Designing a minibinder against a thioesterase domain

The target is a thioesterase domain-containing protein, possibly represented here by a single domain. Its binding site combines a helical surface, an exposed strand and neighbouring loops.

Target sequence: MNAAQVQALIRMGLPMAEDIDFRVERLDERHALARIPFHGKLVRPGGTLSGPTIMALADAAMYAVILGRLGAVEMAVTSNLNINFLSKPRPEDLLAEASILKLGRRQVVCEVGVFSQSNEEDLVAHVTGTYALPL

Starting binder, 66 residues: DVLRRNQRAVEALTDAYEREHGHALPSDGLRARLRRDPETGRYHATAVDSRGERVSLTLTAAELDR

Co-folded model of the target and the binder:
């Protein structure tokens, strides 16, 4: 699946992705770059995006790279997700770069760096995820 | 629907943390984890801040699918 197909599938299947204007900017066999455009109405009082929104971006980015690699496969379930919230996002577009670390017969392991557009080196969050594949 | 369940689990964890500790999840210094038990299908969600304040939940797939 290409970036546009994956973006459409995720926005259709997750209402929050549509609400936050989730985008897939780049997609290859091992990486996906996803984006939430900055809109003032998406921030909490105090000018920052919420933890659930940051996690939704990271989770969708991992799903995007898996779909790009494997096609429209039926993913069974999440085995685990680990999220470190490292710093507040800046009031600008938020990006997530997801990478496949390991593609096994029964599971896929991914990693995500979440960062503000102007500050790639100072991660907002770091996420790892393991997803079970059907037998 | 894996993304929807994960999103709902994180939202439930966020709400529980706020109820238990009286403040929003920190935007930094926080570690959260979601794990699914393959034998029961239950989801276990935890969050721990840098000072050891924590919350834990167990959720069923039915609860997440509502």
């Amino acid at each position: 699946m290409n970036a546009a197909q994956v973006q459409a599938l995720i926005r259709m299947g997750l209402p929050m992705a549509e609400d936050i204007d989730f985008r897939v900017e780049r997609l290859d066999e091992r990486h996906a770059l996803a984006r939430i455009p900055f809109h003032g109405k998406l921030v909490r009082p105090g000018g920052t995006l919420s933890g659930p929104t940051i996690m939704a971006l990271a989770d969708a980015a991992m799903y995007a790279v898996i779909l790009g690699r494997l096609g429209a496969v039926e993913m069974a379930v999440t085995s685990n997700l680990n999220i470190n919230f490292l710093s507040k996002p800046r009031p600008e577009d938020l990006l997530a770069e997801a990478s496949i670390l390991k593609l096994g017969r029964r599971q896929v392991v991914c990693e995500v760096g979440v960062f503000s557009q102007s500050n790639e080196e100072d991660l907002v969050a770091h996420v790892t995820g393991t997803y079970a594949l059907p037998l | 629907d894996v993304l929807r369940r994960n999103q709902r689990a994180v939202e439930a964890l966020t709400d529980a943390y706020e109820r238990e500790h009286g403040h929003a999840l920190p935007s930094d210094g926080l570690r959260a984890r979601l794990r699914r038990d393959p034998e029961t299908g239950r989801y276990h969600a935890t969050a721990v801040d840098s000072r050891g304040e924590r919350v834990s939940l167990t959720l069923t797939a039915a609860e997440l699918d509502r």

The binder lays its first helix across the target's helices and pairs its first strand with target residues Ser79 to Phe85. All structures and binding effects below come from calculation, not experiment. Mutations are always in the binder, and each mutant is built on and compared with the reference, the best design so far.

Problem 1. Binder Asn6 hydrogen-bonds to target Asp59 and Thr78, while binder Leu34 pairs backbones with target Leu81. What does Asn6Arg + Leu34Ile do?

Solution. The predicted loss is large. The binder shifts, and both positions give up their partners for target Met12, which the isoleucine only grazes. Arginine may be too long for the asparagine's niche, though either mutation could be responsible.

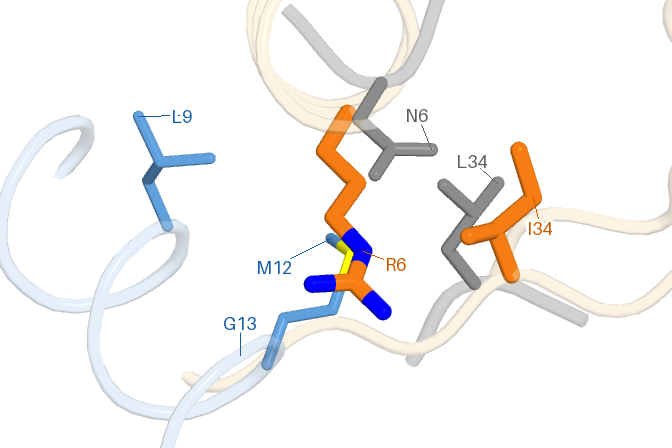
Asn6Arg + Leu34Ile near target Leu9, Met12 and Gly13, with the reference overlaid on the mutant's pose; old side chains are gray, new ones orange and target residues blue. Each close-up shows one of several predicted models, with close polar atoms joined by dashes; a bond that most other predictions lack is treated as absent in the text.

Problem 2. Binder Leu30 and Ala32 rest against target Phe85 and Ile83, respectively, and bond to their backbones. How does Leu30Phe + Ala32Asn fare?

Solution. It suffers a large predicted loss. Those contacts all survive, so they do not explain it. A bulky ring or a polar amide may suit this hydrophobic patch poorly.

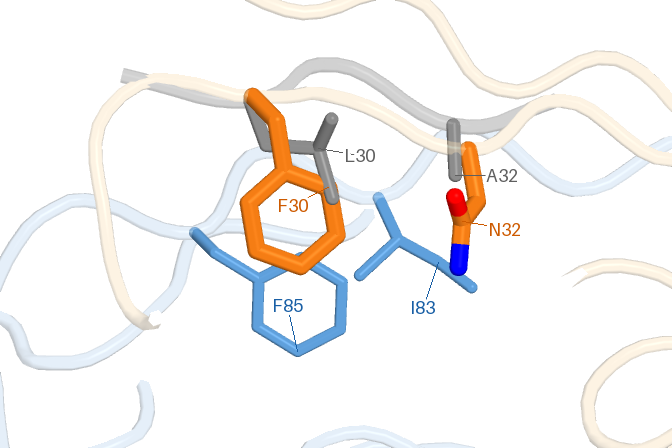
Leu30Phe + Ala32Asn beside target Ile83 and Phe85.

Problem 3. Binder Leu3 nestles among target Ile10, Leu14, Asp59, Ala60 and Tyr63. Binder Arg36 touches target Val77 and pairs with target Ser79. What follows from Leu3Ile + Arg36Lys?

Solution. A loss is predicted. The binder sits differently, with the isoleucine against target Leu9, Ala72 and Val73 and the lysine lacking a lasting partner. Even two conservative mutations can together alter the modelled pose.

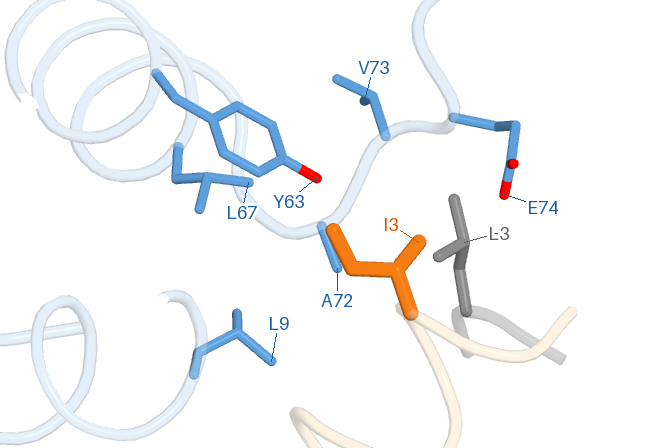
Leu3Ile near target Leu9, Ala72 and Val73, with the reference overlaid on the mutant's pose.

Problem 4. Binder Leu30 leans on target Phe85, and binder Arg36 on target Val77. What about Leu30Met + Arg36Ser?

Solution. The result is a large predicted loss. Backbone pairing holds, and serine bonds to the backbone of target Thr78, but its position loses contact with target Val77. That lost packing, or a poorer fit of methionine, may outweigh the new bond.

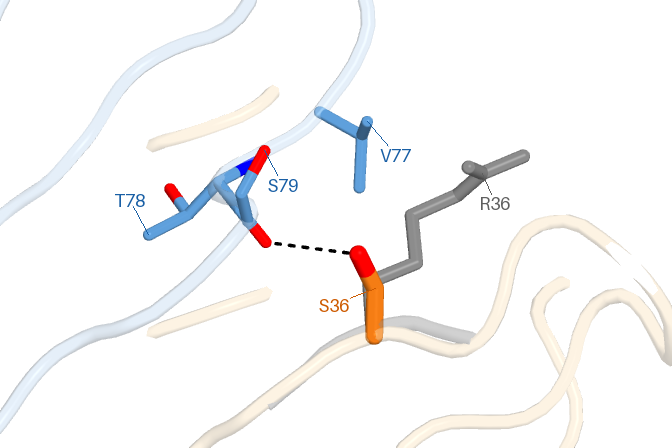
Arg36Ser beside target Val77, Thr78 and Ser79.

Problem 5. Binder Ser27 skims target residues Phe85 to Lys88, and binder Ala32 meets target Ile83. How does Ser27Pro + Ala32Val compare?

Solution. The prediction is essentially unchanged, so the starting design remains the reference. Proline reaches target Lys88 and valine adds target Phe85, but extra contacts need not bring a benefit.

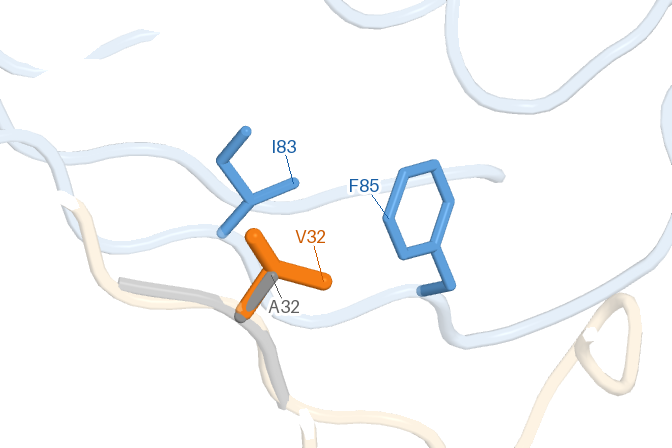
Ala32Val with target Ile83 and Phe85.

Problem 6. Binder Gln7 touches target Met16, while binder Ser27 only brushes the loop around target Lys88. What comes of Gln7Tyr + Ser27Val?

Solution. This is a predicted gain, and the mutant becomes the reference. Tyrosine spans target Met16, Pro52 and Ala56, while valine meets target Ile54 and Lys88. Both plausibly bury more nonpolar surface, though their shares cannot be separated.

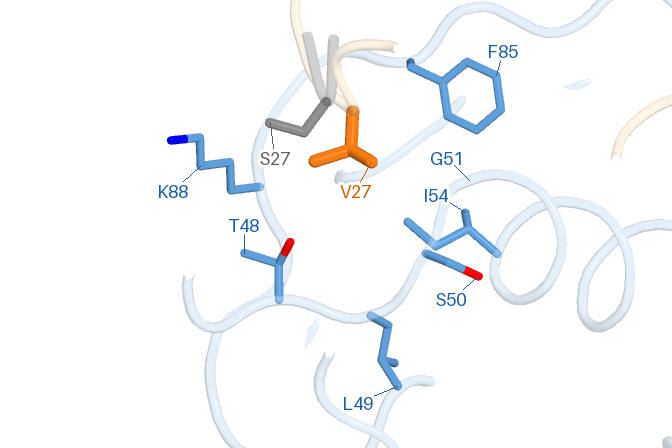
Ser27Val among target residues including Ile54, Phe85 and Lys88.

Problem 7. Binder Leu3 sits among target Leu14, Asp59, Ala60 and Tyr63, and binder Tyr7 covers target Met16, Pro52 and Ala56. What does Leu3Gln + Tyr7Phe bring?

Solution. It brings a large predicted loss. Phenylalanine keeps the tyrosine's partners, whereas glutamine loses target Ala60. A polar amide in a mostly hydrophobic pocket is the likelier cause, although the missing hydroxyl could matter.

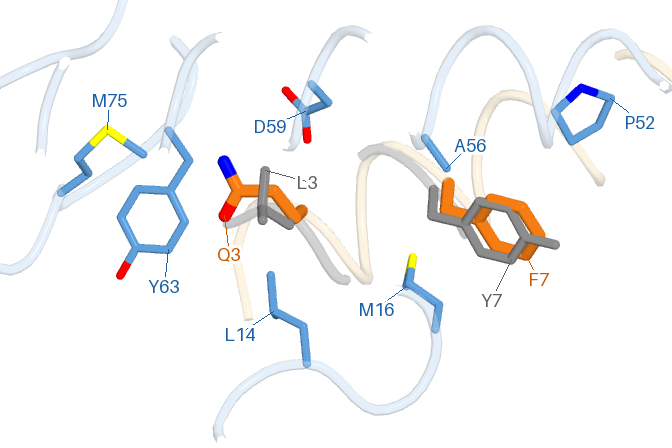
Leu3Gln + Tyr7Phe with target Leu14, Met16, Pro52, Ala56, Asp59 and Tyr63.

Problem 8. Binder Val27 contacts target Ile54 and Lys88, while Tyr43, on the binder's second strand, grazes target Thr78. How does Val27Leu + Tyr43Val do?

Solution. Predicted binding stays about level, and neither mutation is kept. Leucine turns to target Gly51 and Phe85, and binder Val43 has no stable partner. The loop seems to trade one set of contacts for another.

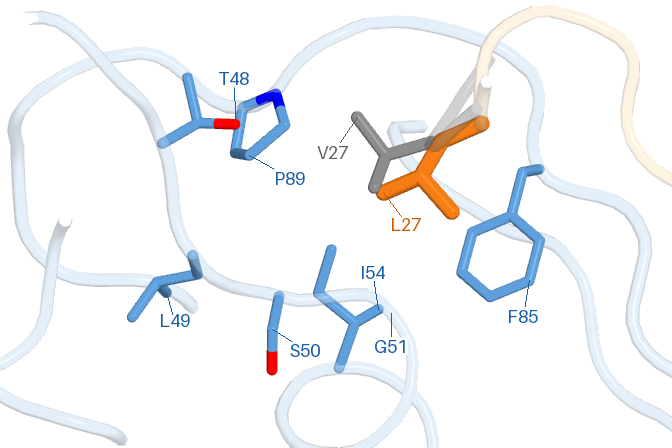
Val27Leu near target Gly51, Ile54 and Phe85.

Problem 9. Binder Leu3 occupies the pocket by target Leu14 and Tyr63, and binder Arg31 hardly reaches target Ile83 and Asn84. What is the effect of Leu3Ile + Arg31Asn?

Solution. Neither gain nor loss is predicted, and the reference stands. Isoleucine keeps the pocket contacts, while asparagine hydrogen-bonds to target Asn82 and Asn84. Isoleucine can apparently fit, which casts suspicion on Arg36Lys in the third mutant, although the reference differs.

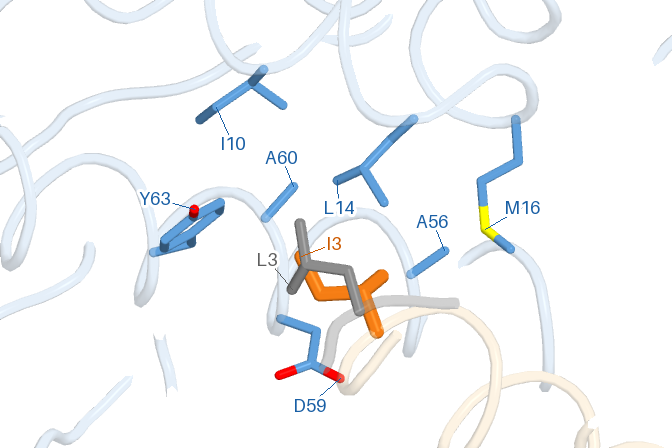
Leu3Ile among target Leu14, Asp59, Ala60 and Tyr63.

Problem 10. Two helical turns beyond the pocket-filling binder Leu3, binder Val10 lies on target Pro52 and Met55. What happens with Leu3Ile + Val10Pro?

Solution. A large loss is predicted. Proline keeps the valine's partners, but isoleucine now only skims target Tyr63 and Ala76. Since the previous mutant tolerates Leu3Ile, the likely cause is proline, which lacks the backbone hydrogen needed in mid-helix.

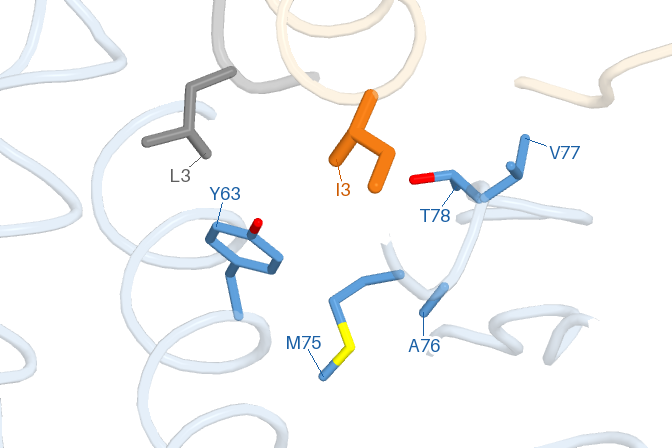
Leu3Ile near target Tyr63 and Ala76, with the reference overlaid on the mutant's pose.

Problem 11. Binder Arg31 brushes target Ile83 and Asn84, and binder Arg33 hydrogen-bonds to target Asn82. Where does Arg31Ser + Arg33Leu lead?

Solution. The prediction hardly moves, so the reference stays. Serine bonds to target Asn84, while leucine touches target Asn82 without bonding. One hydrogen bond may replace the other, or neither may matter much.

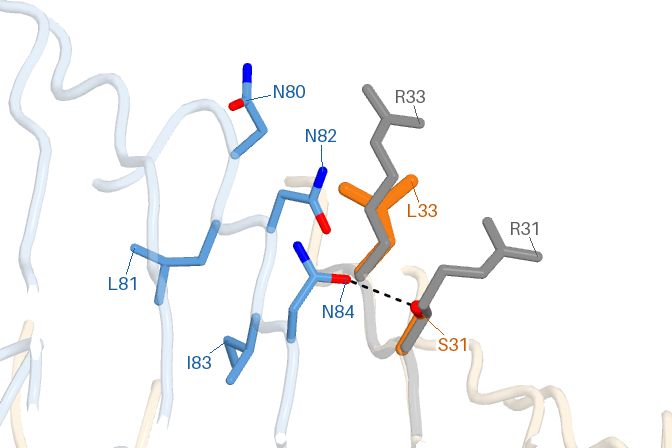
Arg31Ser + Arg33Leu along target residues Asn80 to Asn84.

Problem 12. Binder Leu34 lies against target Leu81, and binder Arg35 lightly touches target Ser79 and Asn80. How does Leu34Phe + Arg35Ala fare?

Solution. It gives a predicted loss. Phenylalanine keeps the backbone pairing and adds target Thr78, and alanine meets target Asn80. The contacts offer no clear cause, though the ring may crowd a space suited to leucine.

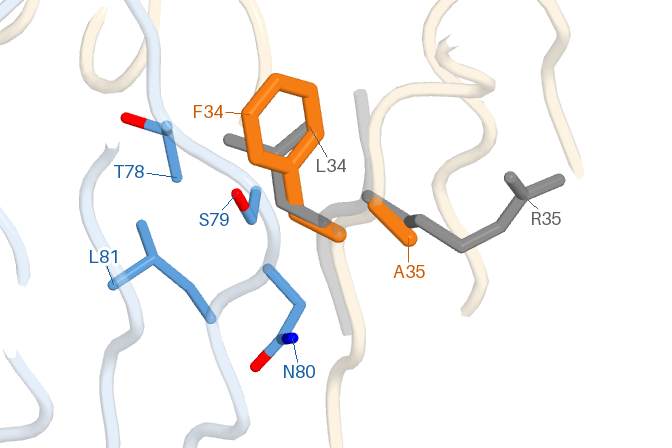
Leu34Phe + Arg35Ala along target residues Thr78 to Leu81.

Problem 13. Binder Val2 touches target Tyr63, Val77, Thr78 and Tyr131, while binder Thr14 grazes target Pro52. What does Val2Thr + Thr14Ser do?

Solution. A gain is predicted, and both mutations enter the reference. Binder Thr2 exchanges the valine's packing for a hydrogen bond to the backbone of target Ala76, and serine settles against target Pro52. Threonine offers a hydroxyl on a valine-sized side chain, which may explain the gain, but neither mutation is tested alone.

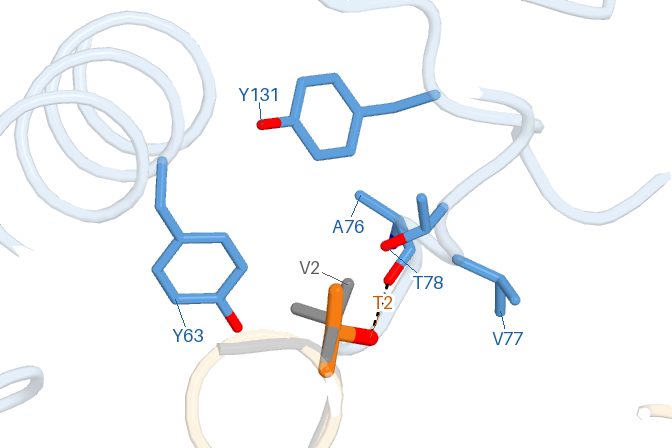
Val2Thr with target Tyr63, Ala76, Val77, Thr78 and Tyr131.

Problem 14. Binder Leu30 pairs with and rests on target Phe85, while binder Arg35 skims target Ser79 and Asn80. What about Leu30Ile + Arg35Leu?

Solution. The outcome is a predicted loss. Both positions keep their partners, leaving the cause unclear. All three mutants replacing binder Leu30 lose ground, hinting that its shape matters, though each carries a second mutation.

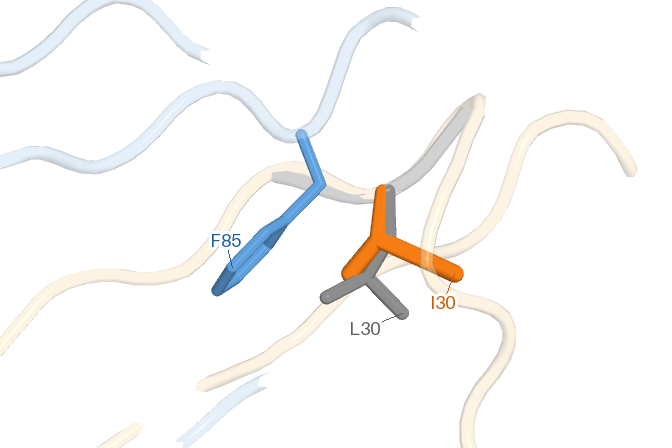
Leu30Ile beside target Phe85.

Problem 15. Binder Glu18 forms a salt bridge with target Arg44, and binder Val27 touches target Ile54 and Lys88. How does Glu18Ala + Val27Pro compare?

Solution. This mutant shows a predicted loss. The salt bridge disappears, and proline retains target Lys88 but not Ile54. Either the missing charge pair or the reduced hydrophobic contact could account for it.

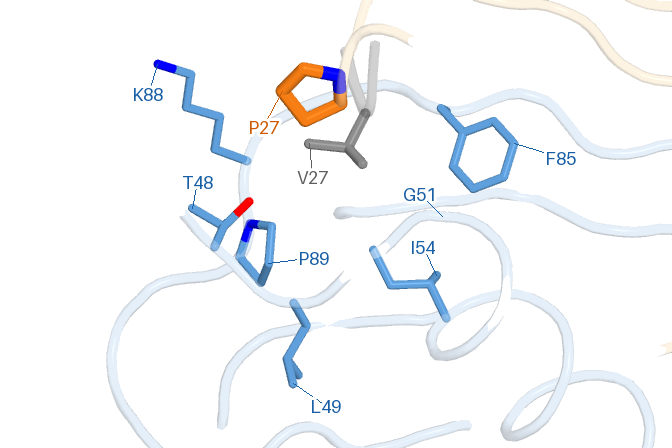
Val27Pro near target Ile54, Phe85 and Lys88.

Problem 16. Binder Glu11 rests on target Pro52, and binder Leu34 on target Leu81. What follows from Glu11Asp + Leu34Ser?

Solution. A large predicted loss follows. Aspartate still touches target Pro52, while serine keeps the backbone bond to target Leu81 but loses the packing. Strand pairing probably needs hydrophobic support here.

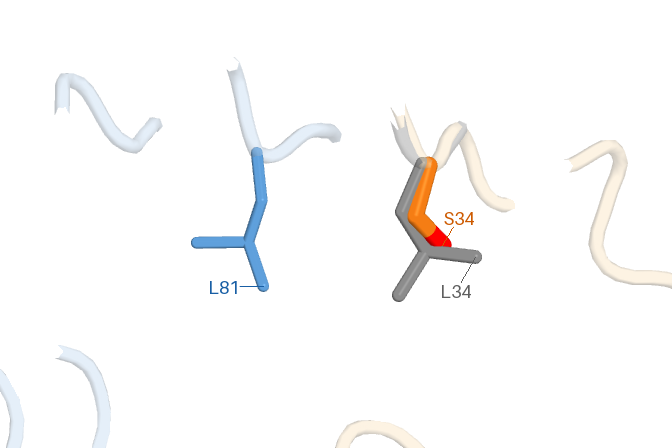
Leu34Ser beside target Leu81.

Problem 17. Binder Val10 covers target Pro52 and Met55, and binder Glu11 touches the same proline. What is the effect of Val10Asp + Glu11Phe?

Solution. The model predicts a large loss. Phenylalanine keeps target Pro52, but aspartate leaves it and lies close to target Asp59. Placing a negative charge on a nonpolar patch, beside another negative charge, is probably costly.

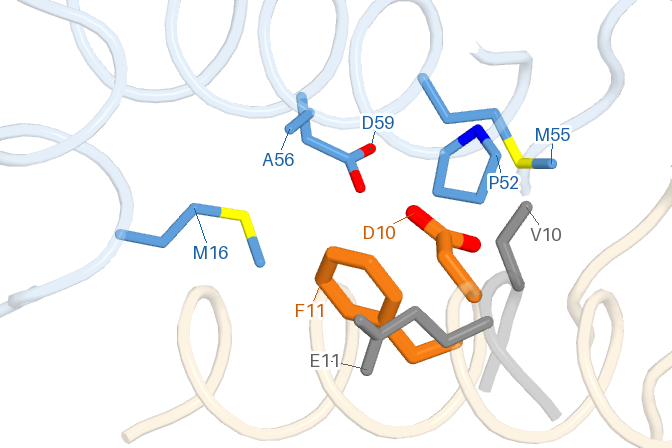
Val10Asp + Glu11Phe with target Pro52, Met55 and Asp59.

Problem 18. Binder Ala32 meets target Ile83, while Leu59, on the binder's third strand, has no lasting target contact. What does Ala32Val + Leu59Phe bring?

Solution. Predicted binding is much the same, and the reference is retained. Valine again adds target Phe85, and phenylalanine stays off the interface. Binder position 32 appears to accept either small nonpolar residue.

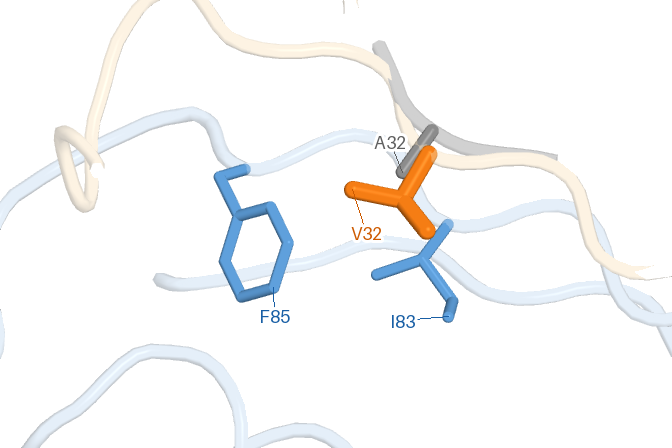
Ala32Val beside target Ile83 and Phe85.

Problem 19. Binder Glu11 touches target Pro52, and binder Asp28 lies against target Ser87 and Lys88. How does Glu11Ala + Asp28Glu do?

Solution. No appreciable change is predicted, and neither mutation is kept. Alanine still reaches target Pro52, while glutamate touches target Leu86 and Ser87. Binder Glu11 seems dispensable, which points to Leu34Ser and Val10Asp as the main causes of their mutants' losses.

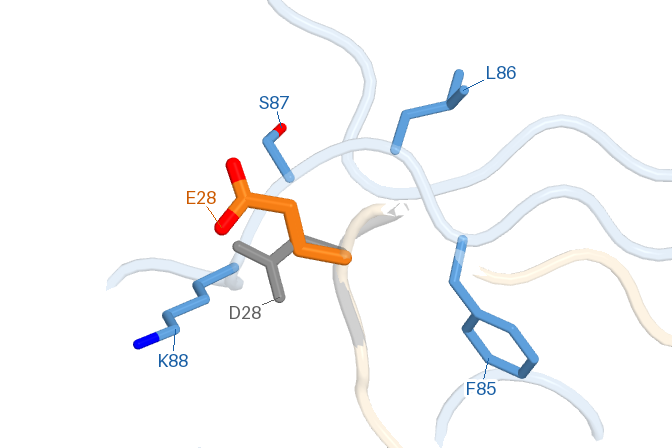
Asp28Glu along target residues Phe85 to Lys88.

The best design is the thirteenth mutant, carrying Val2Thr + Gln7Tyr + Thr14Ser + Ser27Val. It shows a large predicted gain over the start, and its interface is modelled with confidence.

Final binder: DTLRRNYRAVEALSDAYEREHGHALPVDGLRARLRRDPETGRYHATAVDSRGERVSLTLTAAELDR

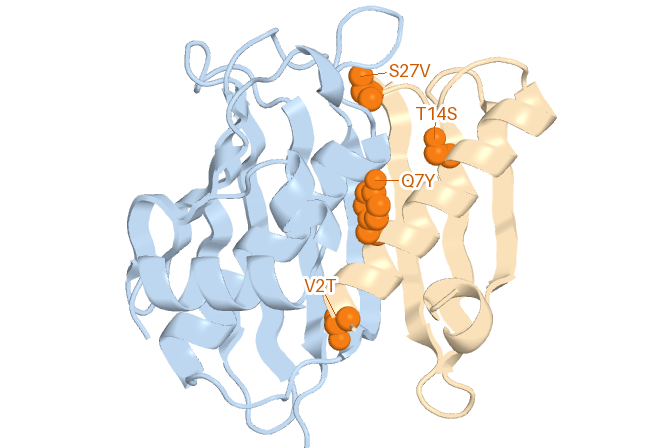
The final complex, with the target pale blue, the binder pale orange and the side chains that differ from the start as orange spheres.

On the binder's helix, the predictions favor leucine, or possibly isoleucine, at position 3 in the pocket by target Leu14 and Tyr63. They also favor binder Asn6 bonding to target Asp59 and Thr78, and binder Val10 over target Pro52 and Met55. The gains come in pairs: binder Tyr7 with Val27, extending nonpolar contact, and binder Thr2 with Ser14, small hydroxyl-bearing residues beside target Ala76 and Pro52. The salt bridge from binder Glu18 to target Arg44 may be worth keeping.

On the binder's strand, they favor backbone pairing supported by Leu30, a small nonpolar residue at 32, Leu34 and Arg36. Binder positions 11, 28, 31 and 33 look more permissive. Because the mutations come in pairs, these preferences remain inferences, but the predictions argue against polar residues at binder positions 3, 32 and 34, arginine at 6, proline or negative charge at 10, and reshaping either strand leucine.